# Mutating a nanobody against an Activator of Hsp90 ATPase homologue 1/2-like domain

The target was a Bacteroidota protein containing an Activator of Hsp90 ATPase homologue 1/2-like C-terminal domain.

Target sequence: MKRSIRYEKTYPHPPEKLWKLIADSKILSEWLMPNDLLPVVGHKFTFKTKPGPGFDGIVYCVVLEVVVNEKLVYSWTGGPIKNSMVSWTLTALNGETHLLFEHTGFEGLAPVAISFLLGRGWKKNIYKLFDQRLKLIR

Starting nanobody: QVQLAESGGGLVQPGGSLRLSCSASGGTDSIVIMGWYRQAPGKQRELVASIATLDPKTTNYADSVKGRFTISRDNVEKRVYLEMNNLKPEDTAVYYCNADGAIDEYWGQGTQVTVSS

Predicted structure:
């Protein structure tokens, strides 16, 4: 049993703004979770949130790929999810930016069930909340 | 517990080629990235190349080896390869396989690569 999350949207903003939204630790903490991300390959960081049954409230991450203003990839390990991968791909399009978001590697009953919850959170941010936040980023 | 086994090192002339292999065994499910580091005498260990376990297209290379070295993986055998082409004397080092997770990190024993006339 396997699942992947994939969302795409084009925004009327340059890729540098989208990059800040996904790769600046302070900005990322405002919409996702408190974190210590640095966009440097090999950097280990965490997201911290409320604990739950079978989950200590900590998502453990390793930065896997960085191309400034274009690509950010990191692993995502937490609770029953032993290995998954988050990928942000930004493509410049005549003053606009196309975002491709993927969260892959959900395997097994519990990880797949959790992926539906994560998918709703990702979807709400990408399709709705990012529009408002991008207007506030310089 | 993950165990790493390296092979493929040796002596080669400048311009030559070598292929390093690293196999991982044990509880490998938590490993998110594998790769190769190298250390020359008197220098710090440095990243050579790395590859994500979930996507063989997610790779990184040191600038000094781009275009000459290629990292790849065998999904069936849980192996990682480093194809080293156009070798130079400055590539001489002990090459270490590395398997890294968010919490755990594992190293091989190292294999010597010597590039000399």
């Amino acid at each position: 049993m396997k699942r992947s999350i994939r969302y795409e949207k084009t925004y009327p903003h340059p890729p540098e703004k989208l990059w800040k939204l996904i790769a600046d630790s302070k900005i990322l903490s405002e919409w996702l979770m408190p974190n210590d991300l640095l966009p440097v390959v090999g950097h280990k960081f965490t997201f911290k949130t409320k604990p739950g049954p079978g989950f200590d409230g900590i998502v453990y991450c390793v930065v896997l790929e960085v191309v400034v203003n274009e690509k950010l990839v990191y692993s995502w390990t937490g609770g029953p999810i032993k290995n998954s991968m988050v990928s942000w791909t930004l493509t410049a399009l005549n003053g606009e930016t196309h975002l491709l978001f993927e969260h892959t590697g959900f395997e097994g009953l519990a990880p797949v069930a959790i992926s539906f919850l994560l998918g709703r959170g990702w979807k709400k941010n990408i399709y709705k909340l990012f529009d408002q936040r991008l207007k506030l980023i310089r | 517990q993950v165990q790493l086994a390296e092979s493929g090192g040796g002596l080669v002339q400048p311009g030559g080629s070598l292929r390093l292999s690293c196999s991982a065994s044990g509880g490998t499910d938590s490993i998110v990235i594998m790769g190769w580091y190298r250390q020359a005498p008197g220098k710090q260990r440095e990243l050579v190349a790395s590859i994500a376990t979930l996507d063989p297209k997610t790779t990184n290379y040191a600038d000094s080896v781009k275009g000459r070295f290629t990292i790849s993986r065998d999904n069936v055998e849980k192996r990682v390869y480093l194809e080293m082409n156009n070798l130079k004397p400055e590539d001489t080092a002990v090459y270490y396989c590395n398997a890294d997770g968010a919490i755990d990190e594992y190293w091989g024993q190292g294999t010597q690569v010597t590039v000399s006339s």

The site spanned target strands bearing Lys44, Tyr60, Val62, Leu64, Val73, Ser75 and Met85, plus loop residues including Val41 and Asn83. All three of the binder's CDR loops touched it. Numbering is sequential along each chain, following no antibody scheme. However plausible, the structures and binding effects described here were computed, not measured.

## Step 1: Ser30Glu

Under Ser30Glu, predicted interaction with the target was essentially unaffected. In CDR1, serine and glutamate alike only grazed target Lys82, so the added charge formed no salt bridge. The starting design remained the current lead.

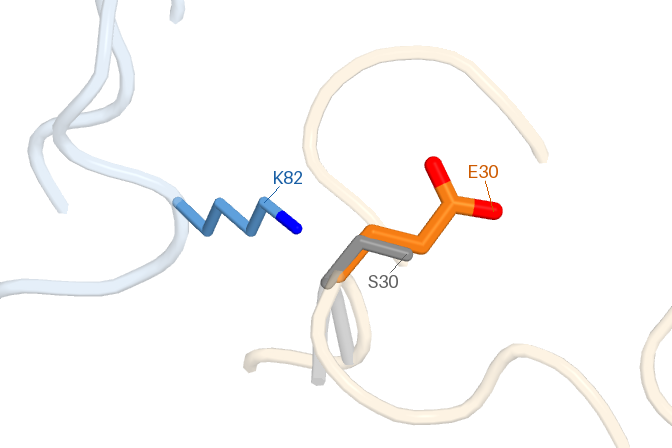
Ser30Glu beside target Lys82, with the old side chain gray, the new one orange and target residues blue. Throughout, dashed lines are the polar contacts of just the one model drawn; only those that persist from model to model count as bonds in the text.

## Step 2: Val32Tyr

For Val32Tyr, the prediction was much weaker binding than the current lead's. The CDR1 valine had nestled against target Val62, Ser75 and Asn83, whereas the variant could not be placed reliably. The ring probably needed more room, and the mutation was dropped.

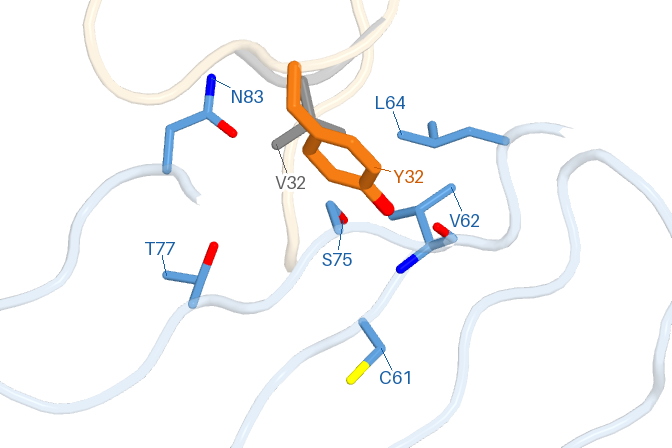
Val32Tyr laid onto the earlier pose, near target Val62, Ser75 and Asn83.

## Step 3: Thr53Asn/Asp55Phe

In terms of predicted binding, Thr53Asn/Asp55Phe was a large step backward. In CDR2, Thr53 had hydrogen-bonded to target Asn83, and Asp55 had rested against target Met85. No dependable pose emerged, and the pair was discarded with neither mutation individually to blame.

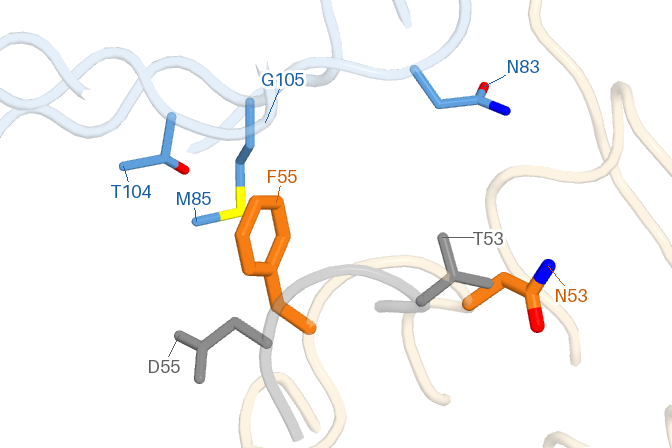
Thr53Asn/Asp55Phe with target Asn83 and Met85.

## Step 4: Ile33Val/Gly101Val

Ile33Val/Gly101Val amounted to a large predicted improvement and became the current lead. The shorter CDR1 side chain still touched target Leu64. In CDR3, Gly101's backbone hydrogen bond to target Lys44 disappeared, and Val101 made no lasting contact. Binder Leu54 reached target Gly105, while binder Thr58 left target Glu65.

These contacts did not explain the gain. Valine might have stiffened CDR3, but neither mutation was tested alone.

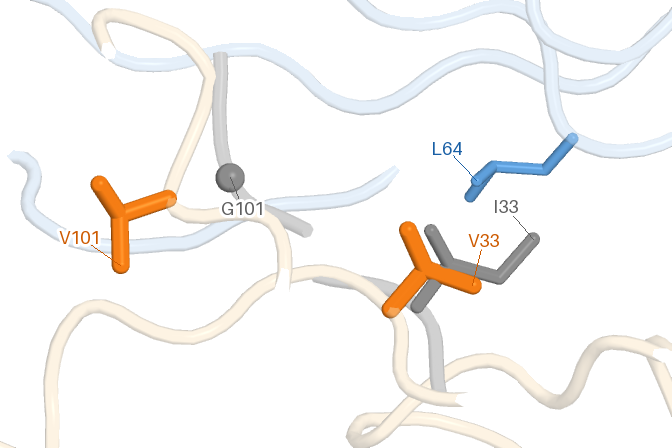
Ile33Val/Gly101Val, shown with target Leu64.

## Step 5: Val33Tyr

Per the model, binding after Val33Tyr moved sharply downward. Valine had lain against target Leu64, but the tyrosine variant had no trustworthy pose. A large ring was presumably awkward here, and Val33 stayed.

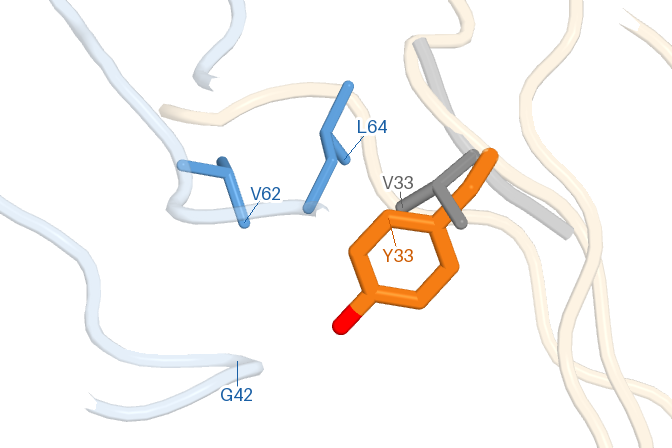
Val33Tyr near target Val62 and Leu64.

## Step 6: Leu54Asn

What Leu54Asn did to predicted binding was weaken it greatly. The CDR2 leucine had covered target Asn83, Ser84 and Gly105; with asparagine, the pose became uncertain. Leucine was retained, its nonpolar surface apparently suiting this patch better than a similarly sized amide.

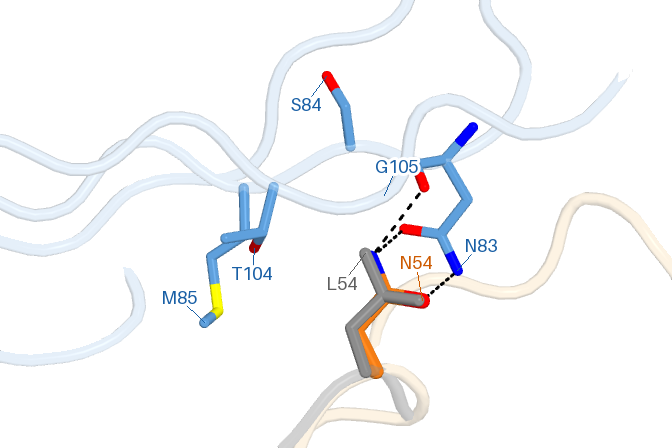
Leu54Asn with target Asn83, Ser84 and Gly105.

## Step 7: Ala102Ile

Under Ala102Ile, the modelled interaction was strongly disfavoured. The CDR3 alanine had sat against target Tyr60, and the variant found no convincing placement. Space for a branched side chain was probably lacking, and alanine was kept.

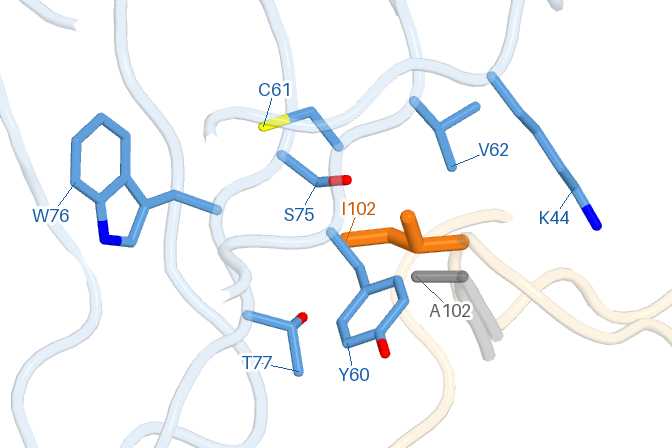
Ala102Ile laid onto the earlier pose, near target Tyr60, Val62 and Thr77.

## Step 8: Val32Gln

The prediction for Val32Gln was binding far below the current lead's. Valine's contacts with target Ser75 and Asn83 gave way to an unresolved pose, and the mutation was rejected. Even a flexible polar residue failed beside these polar neighbours, suggesting that compact shape mattered.

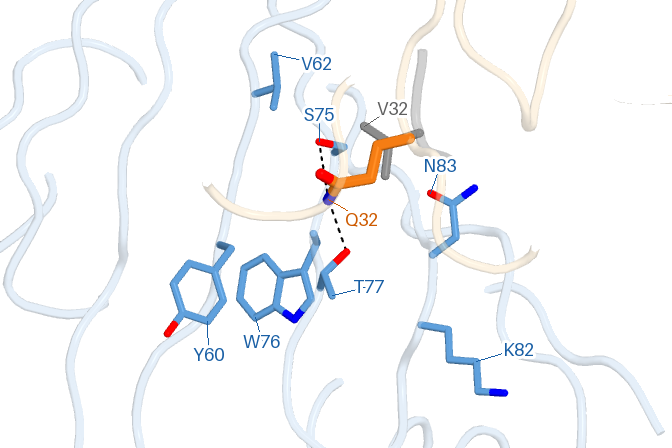
Val32Gln among target Val62, Ser75 and Asn83.

## Step 9: Thr58Ile

For predicted binding, Thr58Ile was an improvement and became the current lead. The CDR2 threonine had touched target Leu64; isoleucine also engaged target Val73 and Met85, although binder Val33 eased away from Leu64. Replacing a hydroxyl with hydrocarbon plausibly suited this hydrophobic cluster.

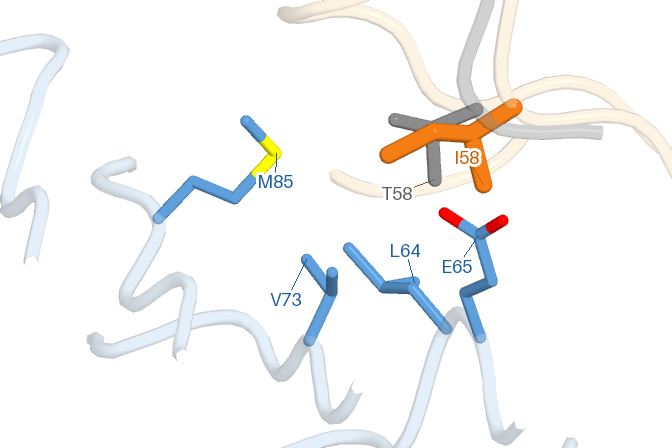
Thr58Ile with target Leu64, Val73 and Met85.

## Step 10: Ile31Ser/Ala52Trp

In summary, Ile31Ser/Ala52Trp was a major predicted setback and was abandoned. Ile31 in CDR1 had hydrogen-bonded through its backbone to target Asn83, while Ala52 in CDR2 had only brushed target Leu64. The variant had no reliable pose. Tryptophan might have crowded the interface, but the two effects could not be separated.

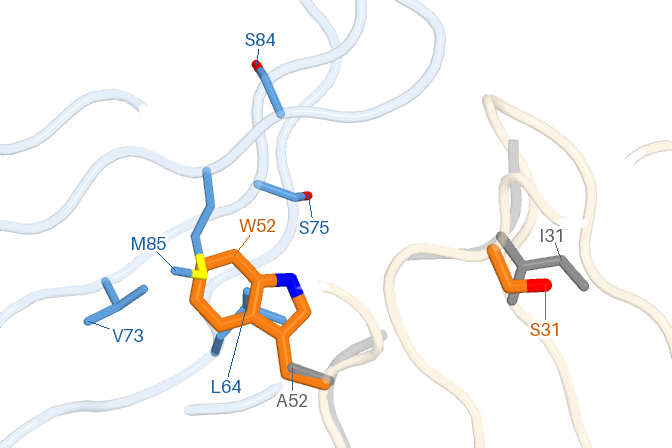
Ile31Ser/Ala52Trp laid onto the earlier pose, near target Leu64, Val73 and Met85.

## Step 11: Val33Tyr with Ile58 present

According to the model, Val33Tyr moved binding downward from the current lead. Valine had by now only skimmed target Leu64, and tyrosine reached target Val62. Binder Val32 gained Leu64 but lost target Asn83, as did the hydrogen bond from binder Thr53. Accommodating the ring seemed to displace its neighbours, so Val33 remained.

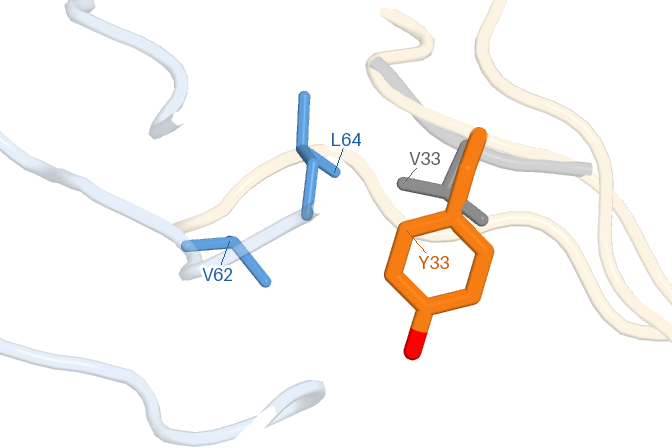
Val33Tyr in the Ile58 background, with target Val62 and Leu64.

## Step 12: Asp100Tyr

The expected effect of Asp100Tyr was to weaken binding greatly. The CDR3 aspartate's salt bridge with target Lys44 was exchanged for packing against Lys44 and Val62, and binder Leu54 lost target Met85. That distant loss suggested the ring had shifted the binder. The mutation was not kept.

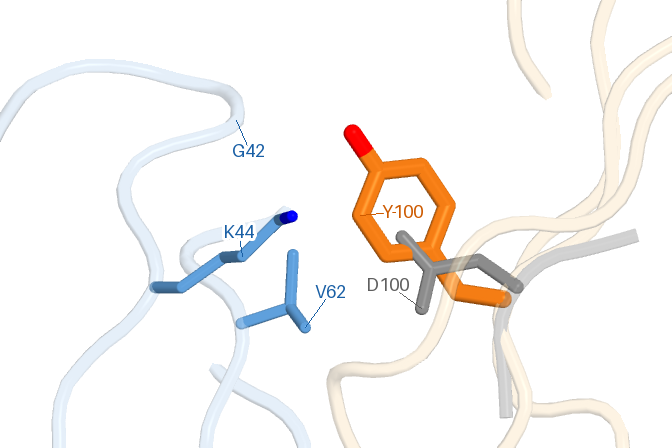
Asp100Tyr with target Lys44 and Val62.

## Step 13: Asp100Ile

Under Asp100Ile, the predicted interaction was favoured, making this the current lead. The salt bridge again vanished, and isoleucine settled against target Val62. Binder Ala102 gained target Thr77, while binder Ile103 packed against target Lys44 and hydrogen-bonded to it through the backbone. Tyrosine's problem had therefore probably been its size or shape, since the charge proved dispensable.

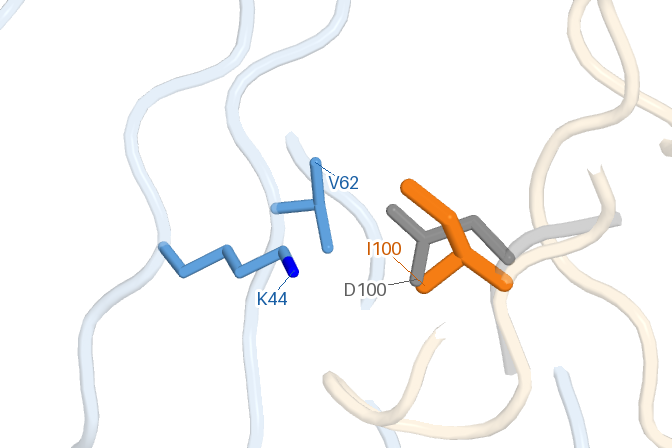
Asp100Ile with target Lys44 and Val62.

## Step 14: Thr53His

For Thr53His, the computed verdict was weaker binding. Threonine had hydrogen-bonded to target Asn83, which histidine scarcely reached. The imidazole apparently could not reproduce the short hydroxyl's geometry, and Thr53 was retained.

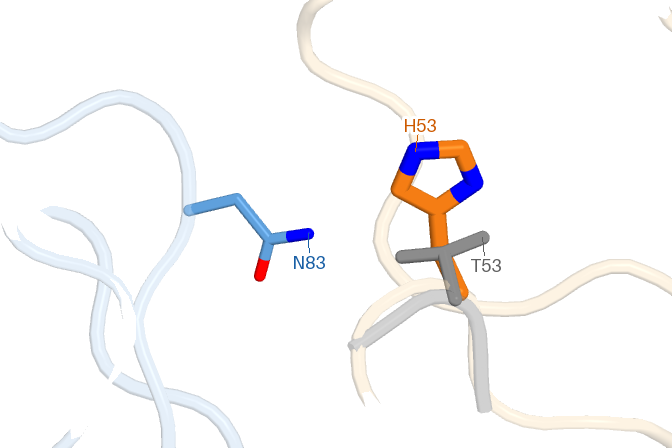
Thr53His beside target Asn83.

## Step 15: Val32Phe

In modelled binding, Val32Phe fell far behind the current lead and was dropped. Valine had fitted against target Ser75 and Asn83, while the variant gave no credible pose. As phenylalanine is nonpolar, excess size best explained all the replacements here.

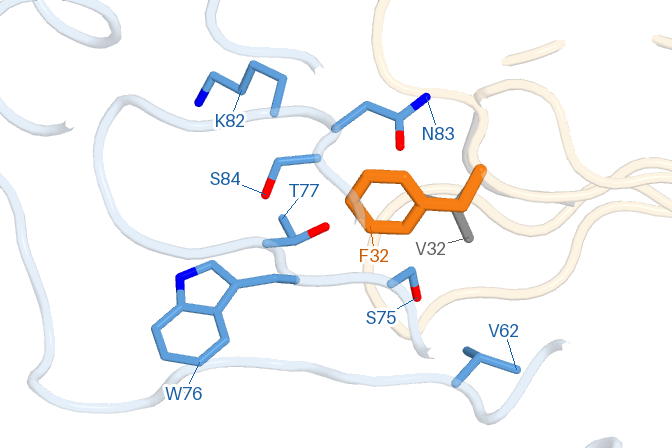
Val32Phe laid onto the earlier pose, near target Val62, Ser75 and Asn83.

## The final design

The best design carried Ile33Val/Thr58Ile/Asp100Ile/Gly101Val. It was predicted to bind far better than the start, with a confidently modelled interface.

Final sequence: QVQLAESGGGLVQPGGSLRLSCSASGGTDSIVVMGWYRQAPGKQRELVASIATLDPKITNYADSVKGRFTISRDNVEKRVYLEMNNLKPEDTAVYYCNAIVAIDEYWGQGTQVTVSS

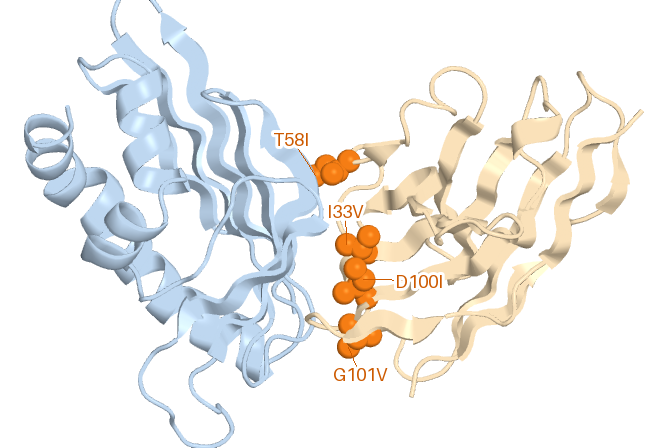
The final complex, with the target pale blue, the binder pale orange and the changed side chains as orange spheres.

## What the target wants

The predictions favoured medium-sized aliphatic residues at three binder positions: Ile58 against the target's Leu64, Val73 and Met85, Ile100 against its Val62, and Leu54 across its Asn83 to Met85 stretch and Gly105. They favoured compact side chains at binder Val32, facing target Ser75 and Asn83, and binder Ala102, facing target Tyr60 and Thr77. Binder Val33 and Val101 were supported only as a pair.

Modelled hydrogen bonds complemented this packing. Target Asn83 engaged the binder's Thr53 and Ile31 backbone, and the target's Leu64 backbone engaged framework Asn60. Target Lys44 met the binder's Ile103 backbone and formed a salt bridge with binder Glu105.

The predictions argued against aromatic rings at binder positions 32, 33, 53 and 100, amides at 32 and 54, and added bulk at 102. They favoured modest hydrocarbon side chains that filled the site while preserving the contacts with target Asn83.